The target is a DUF4440 domain-containing protein from Alphaproteobacteria, possibly a single domain of it. Its binding site spans helices, strands and loops, and the binder is a 67-residue miniprotein.

Target sequence: MRGAAASLRSALLCVFVCGAFHSALAHSPGVDDQDQAAAHEVEAFREFVKRAVDAKDIHALRILYADSFTHTHGSGRMDGKDTRIVSVMAGEPLIENAPADDIRFRVHGEHTIIVTGRSPILNTKENKTYQFRWMAVYVKQGQDWKLAASQATRLP

Starting binder: RRRDGSDDGVDAAGLTPRERRRMKRRVRPILERYLERQNPDGYITTDEEGIDKLIDWIVDQLARAMR

Predicted structure:
């Protein structure tokens, strides 16, 4: 496979690290405008994912998740794309879209955004709510955003 | 008046209602067993609408693959 060029381009894109999206260290208007535009696009994308889950729209969900998507649980168990979609359709909380505080967007150019937050999630076996810190990675493939990865850790 | 609907009564996946019910009956316990294994941490709440739509989607995929 001639994947070396794609790997190098991905590494070069990672070098385009924008400054903090919400930082008091204001950047030039042009850079801040690009960061704001990408963040607004991902905010809208996140709402579209939530609506697709609420509507139980499996066809939409299979478009919105990247083919390489993984979700990593606190135990280290990893779900792939269709495994995750099945679980969410069956009632697993969409943790990266759950009501959250301390939500932050980290902008890495026009094509990658990392979102972190903290959300309360009910454990149905224990009937007890636990706080989770989560991370979601959104990538733009061509003209379309995709959910590329998510991870959640339960807080003590 | 009354018609035998065997050919005219197929859905978009090519199944009669009877065939669809039969396939759903076979798929449901497989899916439910899978979901039981996915709930070791206790965070999946049962969503019957989502489960029903998953079963229909699985049946659609199986019906298309068998043609």
């Amino acid at each position: 496979m001639r994947g070396a060029a794609a790997s190098l381009r991905s590494a070069l894109l990672c070098v385009f690290v924008c400054g903090a999206f919400h930082s008091a260290l204001a950047h030039s208007p042009g850079v801040d405008d690009q960061d704001q535009a990408a963040a607004h696009e991902v905010e809208a994308f996140r709402e579209f994912v939530k609506r697709a889950v609420d509507a139980k729209d499996i066809h939409a969900l299979r478009i919105l998740y990247a083919d390489s998507f993984t979700h990593t649980h606190g135990s280290g168990r990893m779900d792939g794309k269709d495994t995750r979609i099945v679980s969410v359709m069956a009632g697993e909380p969409l943790i990266e879209n759950a009501p959250a505080d301390d939500i932050r967007f980290r902008v890495h150019g026009e094509h990658t955004i990392i979102v972190t937050g903290r959300s309360p999630i009910l454990n149905t076996k224990e009937n007890k709510t636990y706080q989770f810190r989560w991370m979601a990675v959104y990538v733009k493939q061509g003209q379309d955003w995709k959910l590329a990865a998510s991870q959640a850790t339960r807080l003590p | 008046r009354r018609r035998d609907g065997s050919d005219d009564g197929v859905d978009a996946a090519g199944l009669t209602p009877r065939e669809r019910r039969r396939m759903k009956r076979r798929v449901r316990p497989i899916l439910e067993r899978y979901l039981e294994r996915q709930n070791p941490d206790g965070y999946i709440t049962t969503d019957e609408e989502g489960i029903d739509k998953l079963i229909d989607w699985i049946v659609d995929q199986l019906a298309r693959a068998m043609r």

The target's helices offer nonpolar I58, V86, M89 and A90, its strands I121, Y130, F132 and R154, and its loops K56, G91 to P93, T124 and K125. All structures and outcomes here are computed predictions about the interface, not measurements. Each variant changes the parent sequence, the best binder so far.

Problem: What follows from changing Q to D at position 38 and Y to S at position 43?

Solution: The pair is predicted to be strongly damaging. Binder Y43 lies against target I121, L122, N123 and F132 and hydrogen-bonds to R154, whereas serine only grazes T124, probably too small for that surface. Binder D38 trades a side-chain hydrogen bond to target R77 for a backbone one. The parent sequence stays.

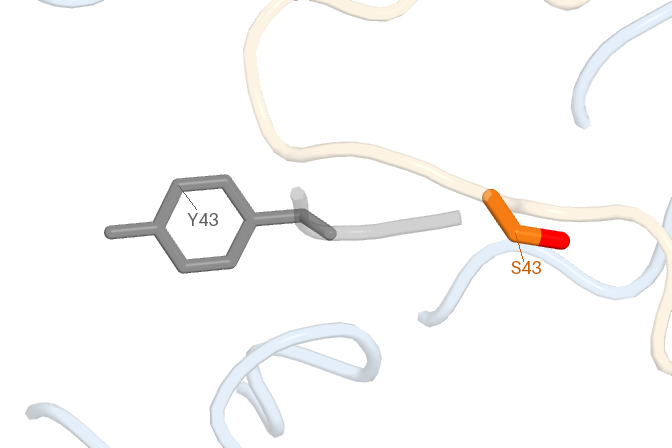
Y to S at position 43, old binder overlaid on the new pose, with the old side chain gray, the new orange, and no target residue (blue in other close-ups) near enough to draw. Throughout, dashed lines are the polar contacts of just the one model drawn; a bond that most other predictions lack is treated as absent in the text.

Problem: How does the binder fare with D to F at position 47 and W to F at position 57?

Solution: It is less likely to bind, by the model. In the binder's loop, D47 forms a salt bridge with target K56 and a backbone hydrogen bond with A90; uncharged phenylalanine loses both and rests on G91. Binder F57 keeps target I58 and R62 and adds H59, so position 47 seems the likelier cause. Neither substitution is kept.

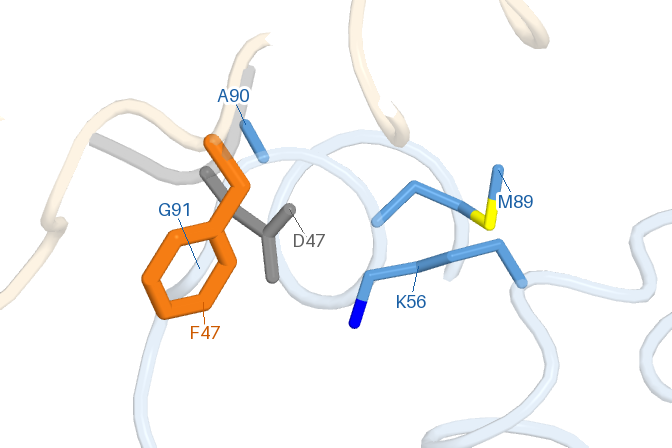
D to F at position 47, with target K56, A90 and G91.

Problem: What about D to A at position 7 with I to W at position 44?

Solution: This variant is predicted to be advantageous. Binder position 7 makes no lasting target contact either way. In the binder's loop, I44 touches target G91 and E92, while tryptophan also covers A90 and P93. Its broad ring plausibly suits this stretch, though the substitutions are not tested separately. Both enter the parent sequence.

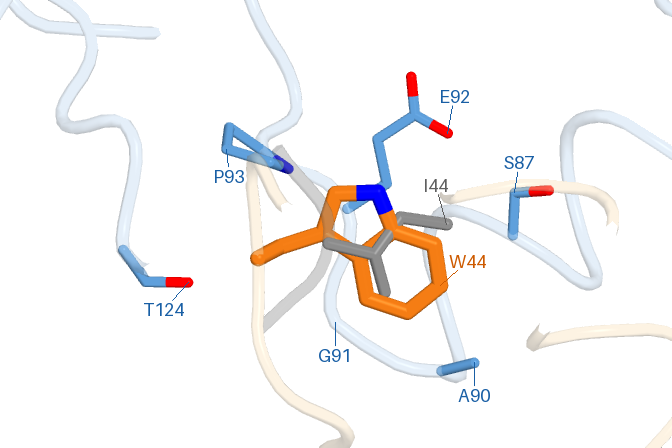
I to W at position 44, with target A90, G91, E92 and P93.

Problem: In the binder's second helix, what comes of E to F at position 49 and L to M at position 54?

Solution: The prediction is that they are damaging. Binder F49 still leans on target K56, and M54 on V86, M89 and A90, but binder K53 loses its hydrogen bond to target A55. Removing a negative charge beside the target's lysine may also cost something. The parent sequence stands.

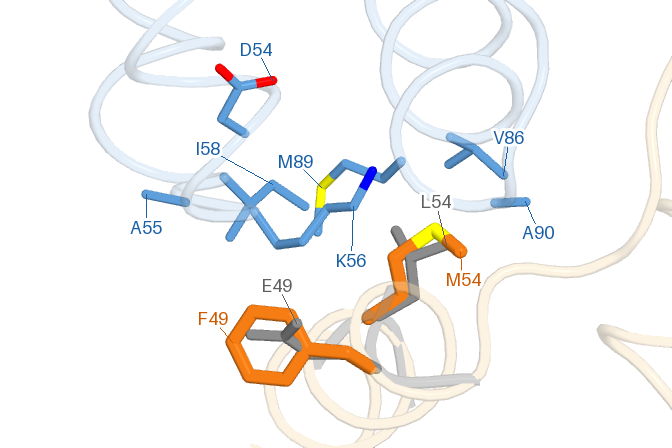
E to F at position 49 and L to M at position 54, with target K56, V86, M89 and A90.

Problem: Suppose we change D to E at position 41 and D to L at position 47?

Solution: Binding becomes less likely, by the model, and both are dropped. Binder E41 preserves the backbone hydrogen bond to target N123. Binder L47 retains the backbone bond to target A90 but cannot form the K56 salt bridge. Phenylalanine also lost that bridge, suggesting that the charge matters.

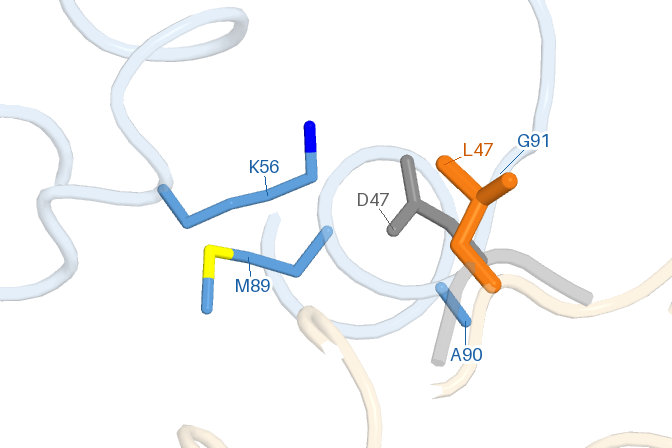
D to L at position 47, with target K56, A90 and G91.

Problem: What is the effect of D to Q at position 41 and G to K at position 50?

Solution: They are predicted to be severely damaging and are discarded. In the parent sequence, binder D41 bonds through its backbone to target N123, and G50, in the second helix, skims K56 and M89. The variant cannot be placed reliably, so no new contacts explain the result. Lysine might crowd or repel target K56.

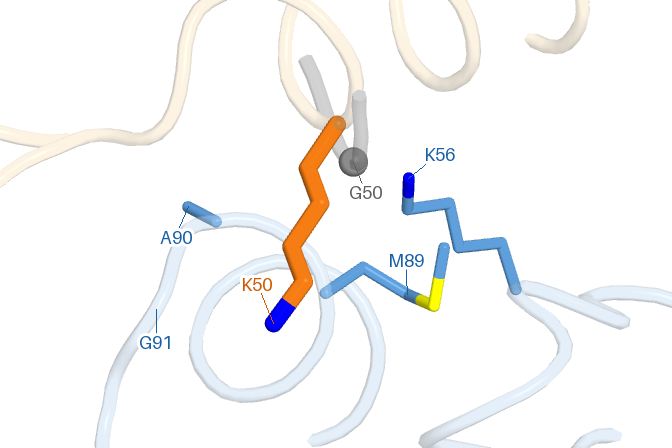
G to K at position 50, with target K56 and M89.

Problem: How do L to Y at position 31 and T to V at position 46 compare with the parent sequence?

Solution: The model finds them damaging, so neither stays. Binder L31, in the first helix, brushes target V86, while tyrosine makes no consistent contact. Position 46 grazes target A90 either way. Binder Y43 loses its backbone bond to target T124, and L54 its contact with M89, for reasons these peripheral contacts leave unclear.

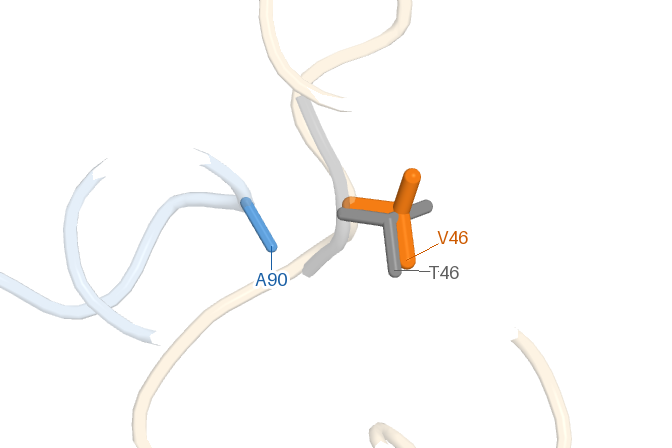
T to V at position 46, with target A90.

Problem: What happens with G to R at position 42 and G to Q at position 50?

Solution: The binder is far less likely to bind, by the model. Binder G42 forms backbone hydrogen bonds with target T124 and K125, and G50 lies near K56 and M89. The variant has no dependable pose. Either site may need glycine's small size or flexibility, and the parent sequence keeps both glycines.

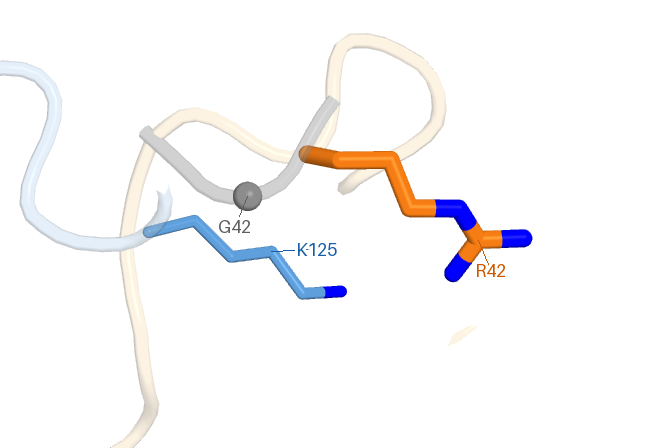
G to R at position 42, with target K125.

Problem: Where do D to Q at position 41 and K to D at position 53 lead?

Solution: To a variant predicted to be highly damaging, which is set aside. Binder Q41 keeps the backbone bond to target N123. Binder K53 hydrogen-bonds to the backbone of target A55 and lies along K56; aspartate loses that bond and only skims K56, I58 and M89. Binder E49 also leaves target K56, perhaps disturbed by the added negative charge.

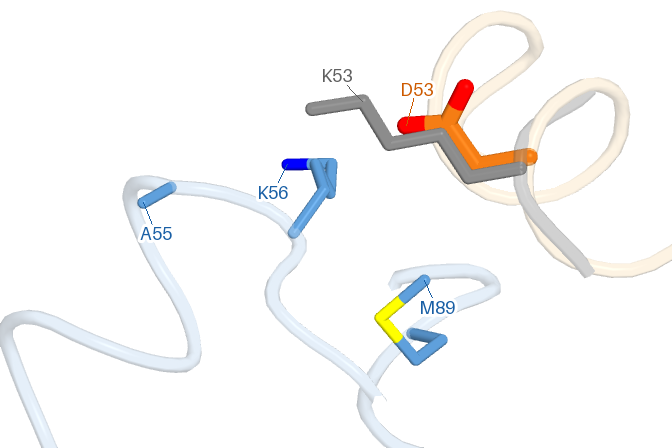
K to D at position 53, with target A55, K56 and M89.

Problem: In the binder's first helix, what do Y to W at position 34 and L to G at position 35 do?

Solution: Binding is much less likely, by the model. Binder W34 touches target T83 as well as the V86 that tyrosine met, but G35 gives up leucine's contact with A90. Glycine may both leave a gap and loosen the helix. The parent sequence is unchanged.

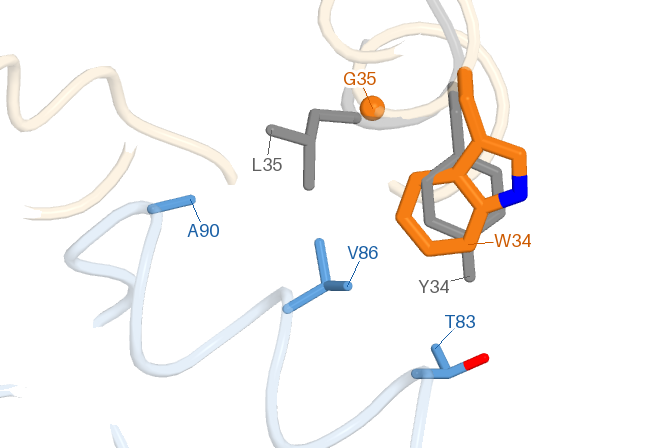
Y to W at position 34 and L to G at position 35, with target T83, V86 and A90.

Problem: What results from Y to W at position 43 and L to I at position 54?

Solution: The combination is predicted to be advantageous, and becomes the parent sequence. Binder W43 keeps tyrosine's contacts with target N123, Y130 and F132 and its backbone bond to T124. It adds I121 and L122, and rests against R154 instead of hydrogen-bonding to it. Binder I54 meets target V86, M89 and A90 as leucine did. The larger ring is a plausible, though not isolated, explanation.

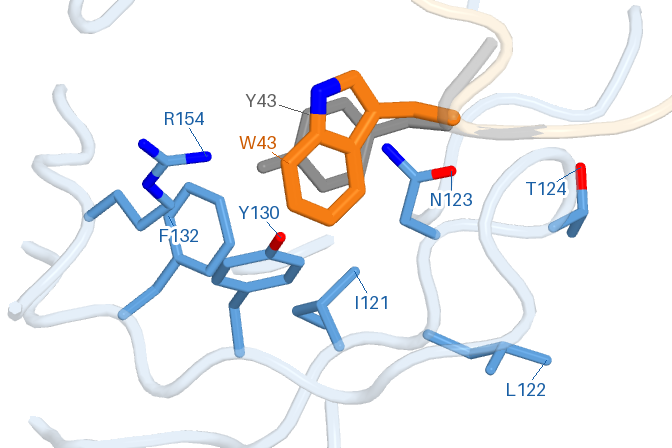
Y to W at position 43, with target I121, L122, Y130, F132 and R154.

Problem: And T to F at position 46 with K to A at position 53?

Solution: These are predicted to be tolerated, with little change, so the parent sequence remains. Binder F46, like threonine, only brushes target A90. Binder A53 loses the hydrogen bond to target A55, which therefore looks dispensable. The earlier aspartate's trouble may lie in its charge or its companion substitution.

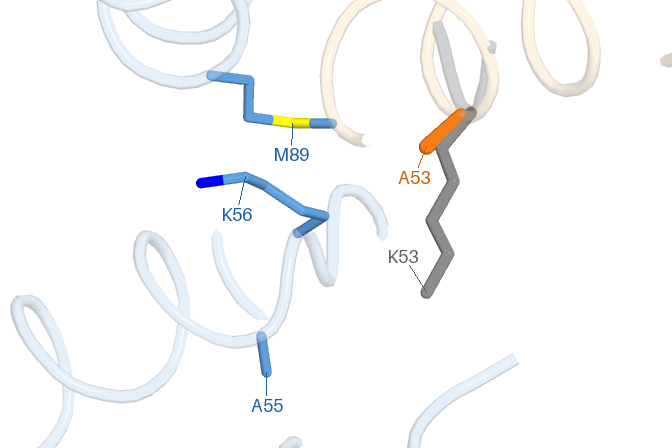
K to A at position 53, with target A55, K56 and M89.

Problem: What do we get from G to N at position 42 and W to Q at position 43?

Solution: A binder less likely to bind, by the model, and not retained. Binder N42 keeps part of glycine's bonding to target T124 and K125. Binder Q43 holds target N123 and T124 but abandons the rest of tryptophan's surface, probably for want of a broad ring.

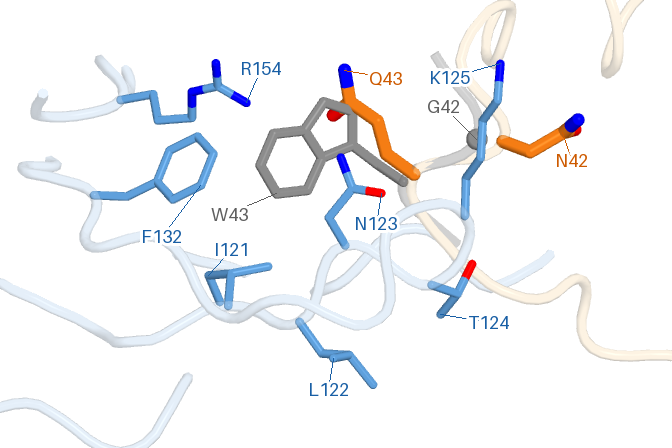
G to N at position 42 and W to Q at position 43, with target I121, N123, T124, K125 and F132.

Problem: What of G to E at position 42 and W to L at position 43?

Solution: This pair is predicted to be very damaging and is rejected. Binder E42 loses glycine's backbone bonds and merely grazes target K125. Binder L43 exchanges all of tryptophan's contacts for a backbone bond to target N123, suggesting that hydrophobicity alone is insufficient.

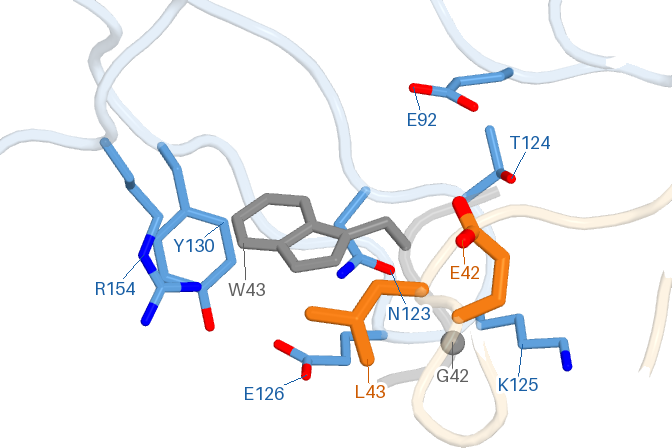
G to E at position 42 and W to L at position 43, with target N123, T124 and K125.

Problem: How does the binder respond to L to I at position 31 and Y to E at position 34?

Solution: The substitutions are predicted to be damaging and are left out. Binder I31 loses leucine's light contact with target V86, and E34 hardly reaches T83, where tyrosine rested. Binder Q38 also loses its side-chain bond to target R77. The ring may help seat this helix.

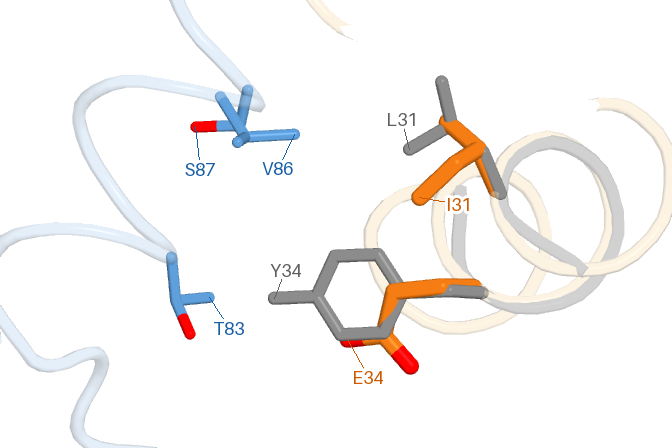
L to I at position 31 and Y to E at position 34, with target T83 and V86.

Problem: What changes with L to Y at position 35 and W to F at position 44?

Solution: By the model, binding is far less likely, so neither is adopted. Binder Y35 keeps target A90 and adds V86 and S87, including a hydrogen bond to the V86 backbone. Binder F44 gains target S87 but loses P93. Meanwhile binder G42 and W43 lose backbone bonds to target K125 and T124, suggesting a displaced loop.

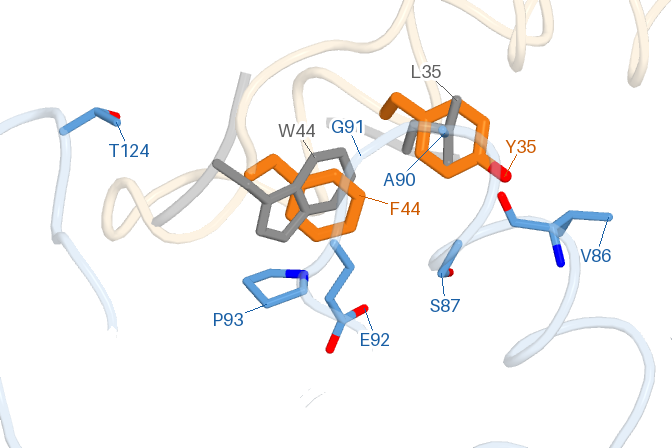
L to Y at position 35 and W to F at position 44, with target V86, S87, A90 and P93.

The best design, predicted to be far better than the start and to have a confident interface, carries D to A at position 7, Y to W at position 43, I to W at position 44 and L to I at position 54.

Final binder: RRRDGSADGVDAAGLTPRERRRMKRRVRPILERYLERQNPDGWWTTDEEGIDKIIDWIVDQLARAMR

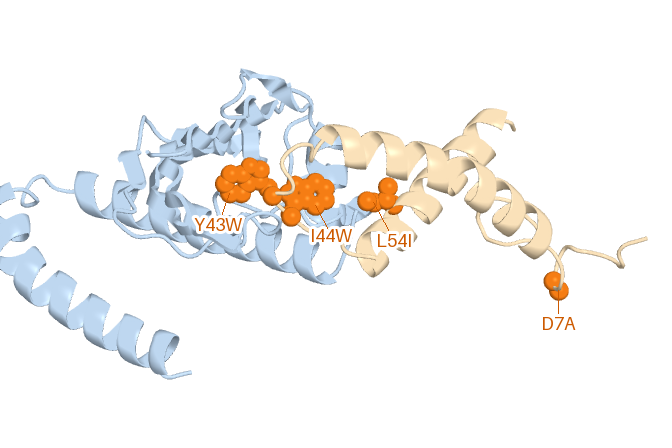
The final complex, with the target pale blue, the binder pale orange and side chains that differ from the start as orange spheres.

For this target, the predictions favor large aromatic side chains in the binder's loop: W43 across target I121, Y130, F132 and R154, and W44 along target A90 to P93. They favor glycine at binder position 42 for backbone bonding to target T124 and K125, and aspartate at 47 facing target K56. From the binder's helices, they favor Y34 on target T83, L35 on A90, Q38 bonding to R77, E49 beside K56, an aliphatic residue at 54 on V86, M89 and A90, and W57 on I58 and R62. Binder positions 46 and 53 have some latitude.

With the caution that every substitution came paired with another, the predictions disfavor nonaromatic residues at binder position 43, replacing the glycines at 42 and 50, removing the charge at 47, aspartate at 53, and glycine or tyrosine at 35.